Researcher: The target is the phosphocarrier protein HPr from a gammaproteobacterium: MSEPMVIRHCCKIVNNHGLHTRSAAAIVELAKRFQCSIVLSSDKGESDATDMLRLMLLEASIDKEICIEASGEGAKEAVIAMTELIETGFGE

The starting binder is a nanobody: QVQLQESGGGLVQPGGSLRLSCAASGRTSNFPAMSWFRQAPGKEREFVAVATSIIGSTFYADSVQGRFTVSRDDAKNTVYLQMNSLKPEDTAVYYCAIRTLPRFPFDVDYWGQGTQVTVSS

Co-folded model of the target and the binder:
């Protein structure tokens, strides 16, 4: 059997407001475009990328590390897209 | 409008190296993601590498991991692709691409014209 296709990448929050209502909504909107499983995590816990309330509980502020883990069809593309979103400061 | 100008393609022997460049000009938002794609004859265009920010992350297609390196020169707004240990299978037209809108990361906003890379003995 081939190895599980789990793609993981960690990056840092770069916008002043961090992960809040608008940026969490941006994550959810992006995640819905993929058919794979996407989980975001911080030192406070983890959340499915489509769960807006749990995303906000990650308490990810500027300079905090957030990790992205995806599996399934299109997982690499999903990790790249989420990384781009986070590293551009959620368009803020 | 953003204009992308690729250079550095050519004919090289298997095992050789090439360095591609792509200079972006025009009005661009800060810290755009810059990528390389390639298209071999009779095949669909495929992802090769991306630099997601000037000081951020890089990602590679599995077929080039360990052999290709993407990098940027901030002063020139230029992305590079260092291609080492080239194989005949790397023969393709290589395209520079920009994705600058986080809400639409799958859409390439701007494509270059492409530069031909041919790996043949």
């Amino acid at each position: 059997m081939s190895e599980p296709m789990v793609i993981r990448h960690c990056c840092k929050i770069v916008n002043n407001h961090g992960l809040h209502t608008r940026s969490a909504a941006a994550i959810v909107e992006l995640a819905k475009r993929f058919q794979c499983s996407i989980v975001l995590s911080s030192d406070k816990g983890e959340s499915d990328a489509t769960d807006m309330l749990r995303l906000m509980l990650l308490e990810a502020s500027i300079d905090k590390e957030i990790c992205i883990e995806a599996s399934g069809e299109g997982a690499k593309e999903a990790v790249i897209a989420m990384t781009e979103l986070i590293e551009t400061g959620f368009g803020e | 409008q953003v204009q992308l100008q690729e250079s550095g393609g050519g004919l090289v022997q298997p095992g050789g190296s090439l360095r591609l460049s792509c200079a972006a000009s025009g009005r661009t938002s800060n810290f755009p993601a810059m990528s390389w794609f390639r298209q071999a004859p009779g095949k669909e265009r495929e992802f090769v590498a991306v630099a997601t920010s000037i000081i951020g992350s890089t990602f590679y297609a599995d077929s080039v991991q360990g052999r290709f390196t993407v990098s940027r020169d901030d002063a020139k707004n230029t992305v590079y692709l260092q291609m080492n240990s080239l194989k005949p299978e790397d023969t393709a037209v290589y395209y520079c691409a920009i994705r600058t809108l986080p809400r639409f990361p799958f859409d390439v906003d701007y494509w270059g014209q492409g530069t031909q890379v041919t790996v043949s003995s």

Where do they meet?

Modeller: Mainly along the target helix spanning K76 to T88, with neighboring loops, the strand residue H9, and R33 on another helix. Numbering is sequential along each chain, not by an antibody scheme. Every structure and binding effect here is computed, not measured.

Researcher: The first mutant has the binder replacements F31→Y, F59→L and R99→Y. In CDR1, F31 grazes target T88; in CDR2, F59 rests against target H9, V79, I80 and T83; in CDR3, R99 forms a salt bridge with target E84. What happens?

Modeller: The combination is predicted to be very harmful, with no reliable binding pose. Leucine may cover the largely nonpolar patch less well than a ring, but the three effects cannot be separated.

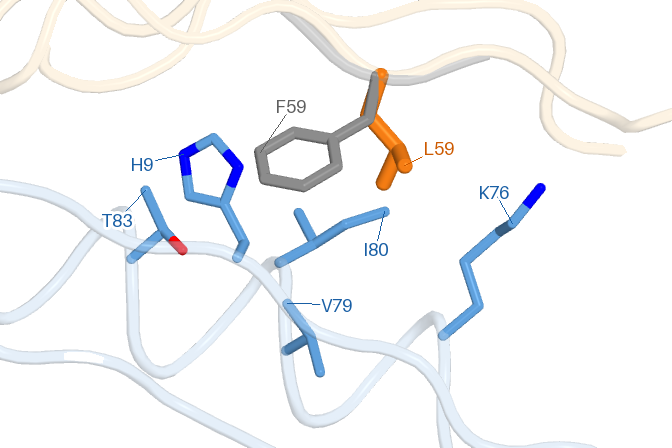
F59→L overlaid on the earlier pose, with the old side chain gray, the new one orange, and target H9, K76, V79, I80 and T83 blue. In every panel, a dashed line is a polar contact in that particular model; only those that persist from model to model count as bonds in the text.

Researcher: What about V50→Y with F59→S? V50, in CDR2, brushes target I80 and E84, beside the patch that binder F59 covers.

Modeller: This mutant is far less likely to bind, by the model, and cannot be placed with confidence. Serine probably leaves the patch bare, while tyrosine may crowd the helix.

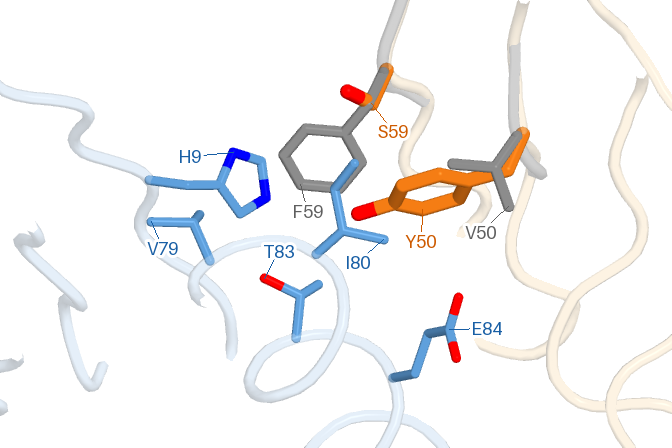
F59→S and V50→Y on the earlier pose, with target H9, V79, I80, T83 and E84.

Researcher: And A33→L with I54→A? Binder A33, in CDR1, lies against target E84, while I54, in CDR2, has no lasting contact.

Modeller: The pair is expected to enhance affinity, and this becomes the best design so far. Binder L33 still meets target E84, and A54 stays free. Leucine may cover the glutamate's carbon stem more fully, though either replacement could be responsible.

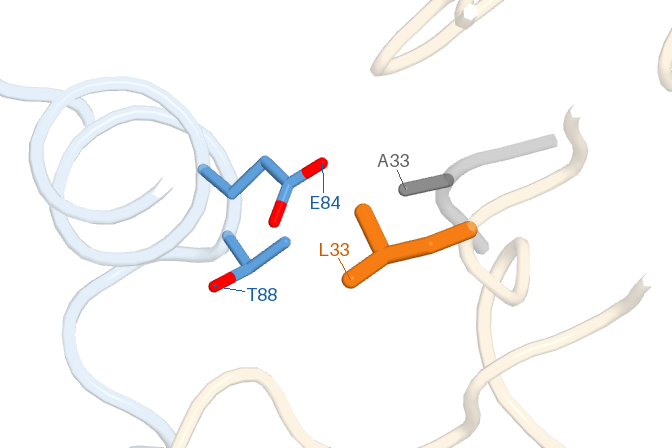
A33→L beside target E84 and T88.

Researcher: From there, take L33→D, S57→T and F104→Y. L33 touches target E84. S57, in CDR2, nestles against target H9 and hydrogen-bonds to it and to E87. F104, in CDR3, leans on target R33.

Modeller: These are computed to be strongly unfavorable. No dependable pose emerges. Aspartate may repel target E84, and threonine's extra methyl may disturb the serine's bonding geometry.

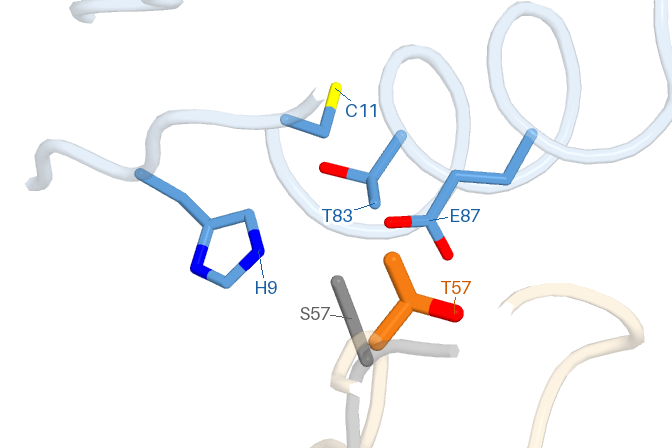
S57→T on the earlier pose, near target H9, C11, T83 and E87.

Researcher: How do S57→R and P102→K fare? S57 links target H9 and E87, and P102, in CDR3, sits against target E84 and L85.

Modeller: Affinity is expected to drop sharply, and the pose becomes uncertain. Although the helix is acidic, arginine may be too long for the serine's niche, and losing proline may loosen CDR3.

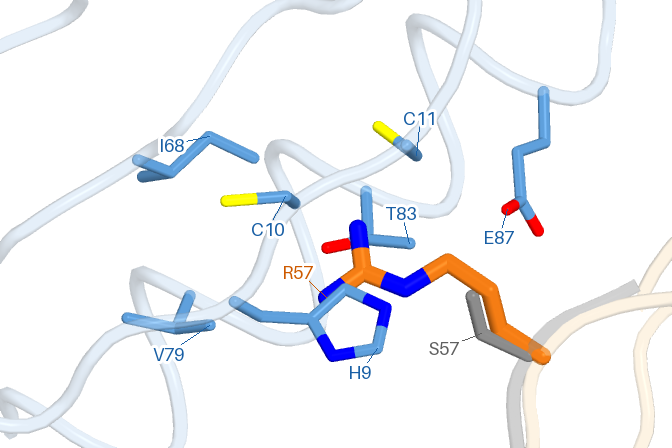
S57→R on the earlier pose, among target residues including H9, T83 and E87.

Researcher: Suppose L33→A comes with V50→D. L33 presses on target E84, and V50 lightly touches target I80 and E84.

Modeller: That is predicted to be harmful. The alanine only skims target E84, the aspartate puts a negative charge near it, and binder P102 loses its packing against target E84 and L85. Repulsion and thinner packing plausibly both contribute.

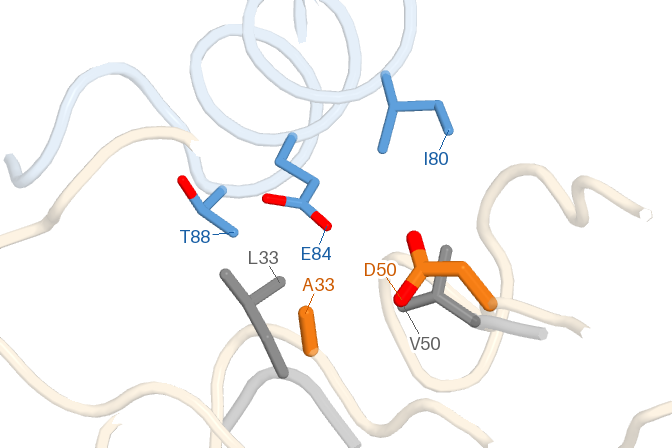
L33→A and V50→D with target I80, E84 and T88.

Researcher: What of F59→D with R103→V? F59 covers the patch around target I80, while R103, in CDR3, just reaches target L30 and R33.

Modeller: The model makes binding much less likely and finds no convincing pose. Burying a carboxylate against valine and isoleucine would be costly, which suggests a cause without clearing R103→V.

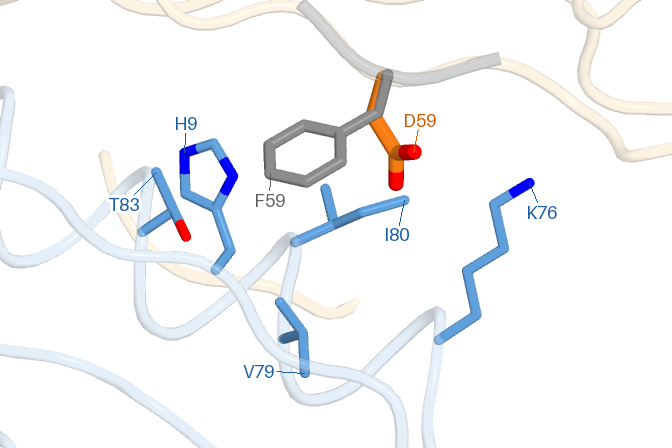
F59→D on the earlier pose, facing target H9, K76, V79, I80 and T83.

Researcher: Within CDR3, consider P102→W, P105→L and F106→N. P102 contacts target E84 and L85, P105 target L30 and A81, and F106 target E77.

Modeller: Together they are computed to be unfavorable. Tryptophan only grazes target R33 and F90, leucine lies against target E77, and asparagine finds no steady partner. Removing two prolines and a phenyl ring probably reshapes the loop and weakens its packing.

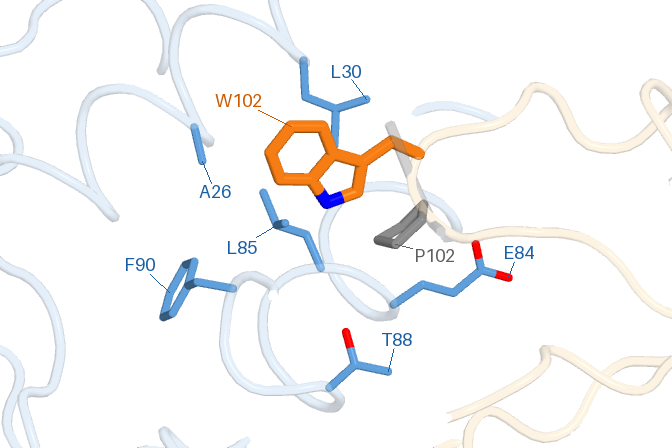
P102→W with target residues including L30, E84, L85 and F90.

Researcher: And G56→K with P105→D? G56, in CDR2, skims target E87, and P105 rests on target L30 and A81.

Modeller: A large reduction in affinity is expected. The pose shifts, with lysine merely brushing target E87 and aspartate brushing target R33. Binder T52 and F106 lose their packing, and binder S57 loses its backbone hydrogen bond to target E87. A charge probably suits the proline's nonpolar seat poorly.

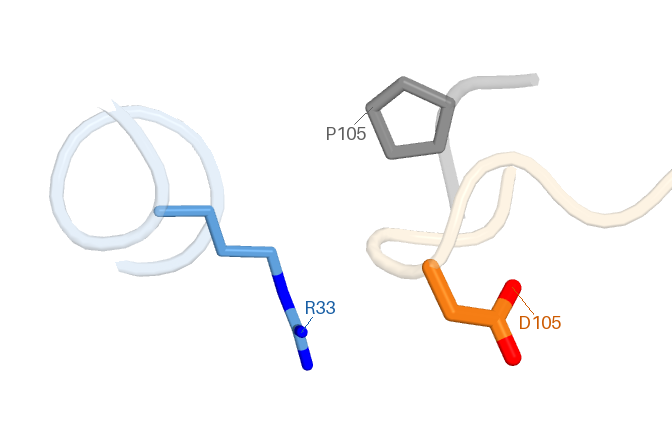
P105→D near target R33, with the old binder laid onto the new pose.

Researcher: What follows from T52→S and G56→F, both in CDR2? T52 lies against target E84 and hydrogen-bonds to target E87, which G56 hardly touches.

Modeller: They are predicted to be highly harmful, leaving no trustworthy pose. Serine keeps the hydroxyl but gives up a methyl, and the turn may need glycine's flexibility.

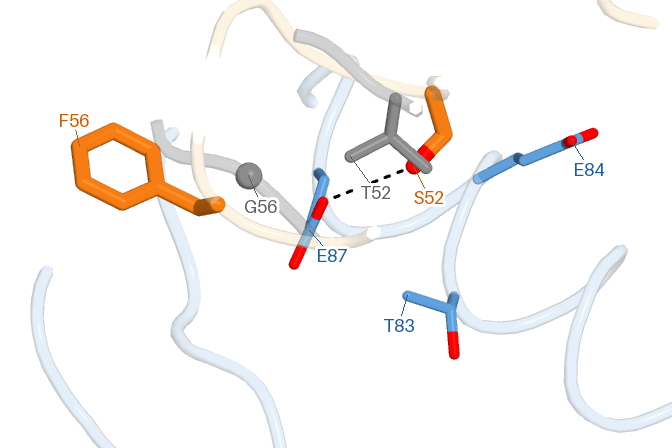
T52→S and G56→F beside target T83, E84 and E87.

Researcher: How about F59→S with F106→R? F59 sits on the patch around target I80, and F106 on target E77.

Modeller: This pair is computed to be very unfavorable, with no secure placement. Arginine could in principle pair with the glutamate, but losing both aromatic rings seems to outweigh any such attraction.

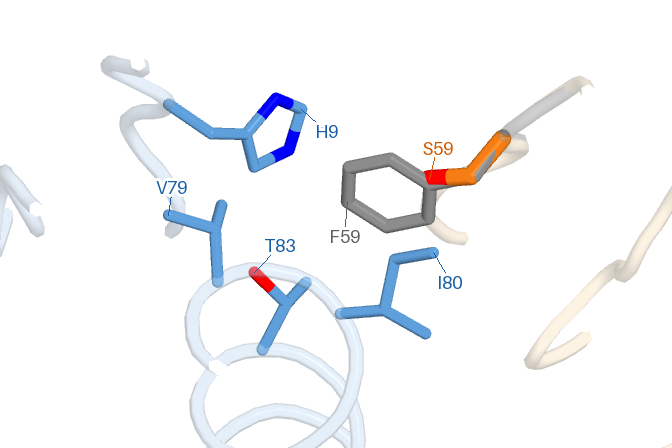
F59→S on the earlier pose, with target H9, V79, I80 and T83.

Researcher: Take V50→P, F59→L and F106→Y. V50 grazes target I80 and E84, F59 covers the adjoining patch, and F106 meets target E77.

Modeller: Binding is far less likely, by the model, and the pose is unresolved. Proline may distort the strand leading into CDR2, and leucine may again be a poor substitute for the ring.

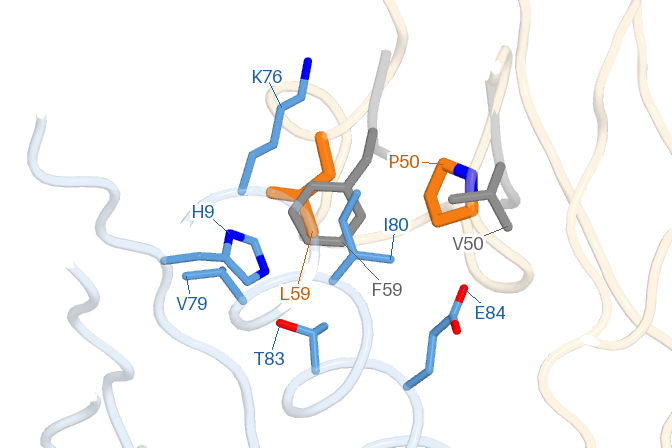
F59→L and V50→P with target residues including H9, V79, I80 and E84.

Researcher: And L33→F with S57→Y? L33 rests on target E84, while S57 bonds to target H9 and E87.

Modeller: These are expected to reduce affinity greatly. No credible pose remains. The rings may be too bulky here, and tyrosine's hydroxyl would sit well beyond serine's.

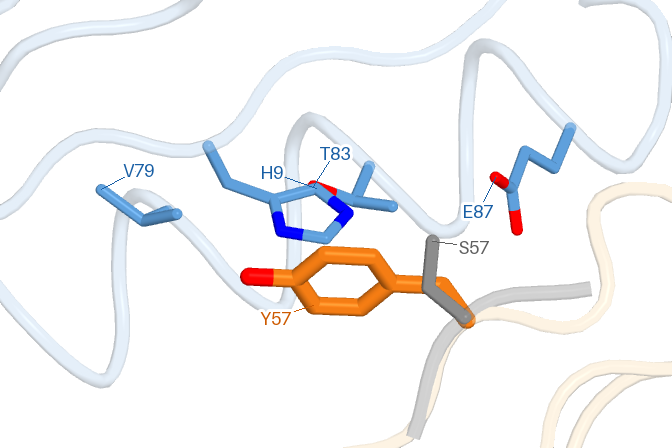
S57→Y on the earlier pose, near target H9, V79, T83 and E87.

Researcher: What do R99→L and R103→A do? R99 makes the salt bridge to target E84, and R103 brushes target L30 and R33.

Modeller: They are predicted to be helpful, making this the best design so far. Leucine has no steady contact, and alanine skims target R33, F34 and E77. The pose shifts: binder V50 settles against target I80, and binder S53 hydrogen-bonds to target E84 through backbone and side chain. Meanwhile, binder T52 stops packing against target E84, and binder S57 lets go of target H9. Shedding the long arginines may permit a fit that repays the lost salt bridge, though neither replacement is isolated.

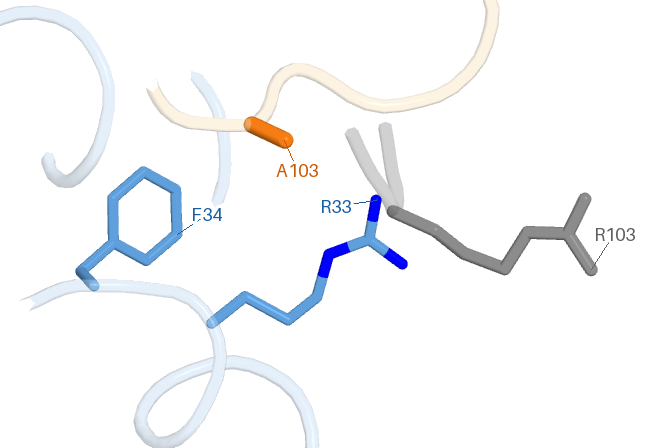
R103→A near target R33 and F34, with the old binder laid onto the new pose.

Researcher: On that background, consider N30→S and P32→Y in CDR1, with I55→G in CDR2. N30 has no stable contact, P32 grazes target E84, and I55 leans on target E87.

Modeller: The set is computed to be favorable and is carried forward as the best design so far. Serine and glycine have no steady partners, and tyrosine only grazes target E84. Elsewhere, binder F31 now rests on target T88, and binder S57 regains its hydrogen bond and packing with target H9. The benefit may be indirect, through the way the loops settle.

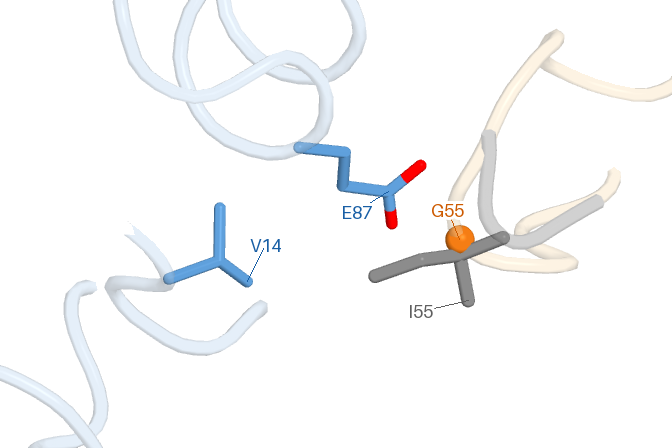
I55→G with target V14 and E87.

Researcher: What about F31→K with F104→R? F31 lies on target T88, and F104 now lies against target E73, G74 and E77.

Modeller: This mutant is expected to have reduced affinity. Lysine keeps the contact with target T88 and adds a hydrogen bond to its backbone, but arginine leaves the acidic patch and only brushes target R33. The lost aromatic packing probably outweighs the new bond.

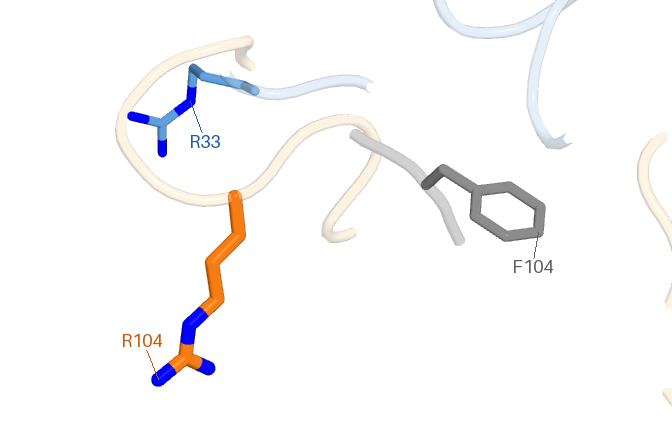
F104→R near target R33, with the old binder laid onto the new pose.

Researcher: Which design is best overall?

Modeller: The one carrying N30→S, P32→Y, A33→L, I54→A, I55→G, R99→L and R103→A. By the model, it is far more likely to bind than the starting nanobody, and its interface is predicted with confidence: QVQLQESGGGLVQPGGSLRLSCAASGRTSSFYLMSWFRQAPGKEREFVAVATSAGGSTFYADSVQGRFTVSRDDAKNTVYLQMNSLKPEDTAVYYCAILTLPAFPFDVDYWGQGTQVTVSS

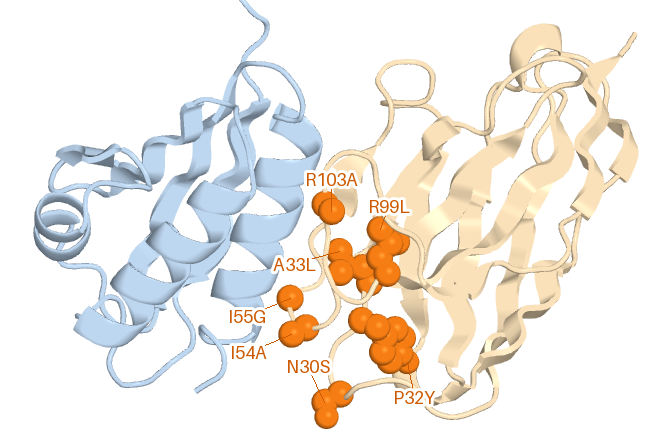
The whole final complex, with the target pale blue, the binder pale orange and side chains that differ from the start as orange spheres.

Researcher: So what does this target want from a binder?

Modeller: The predictions favor nonpolar cover along its helix. Binder F59 spans target H9, V79, I80 and T83, and binder V50, P102 and F106 also gather around target I80. Binder F104 covers target E73, G74 and E77, while binder L33 and F31 meet target E84 and T88, respectively.

They also favor small hydroxyl side chains in CDR2: binder T52 and S57 for target E87, S57 also for target H9, and S53 for target E84. From the binder's framework, the Y60 backbone and the acidic D62 hold target K76.

They argue against replacing binder F59, enlarging S57, or putting acids at binder positions 33, 50 or 105, although each such replacement comes with others. Nor does this acidic surface simply call for positive charge: every mutant adding lysine or arginine fares worse, and the one removing two arginines fares better. Close packing and well-placed hydrogen bonds are what the predictions favor.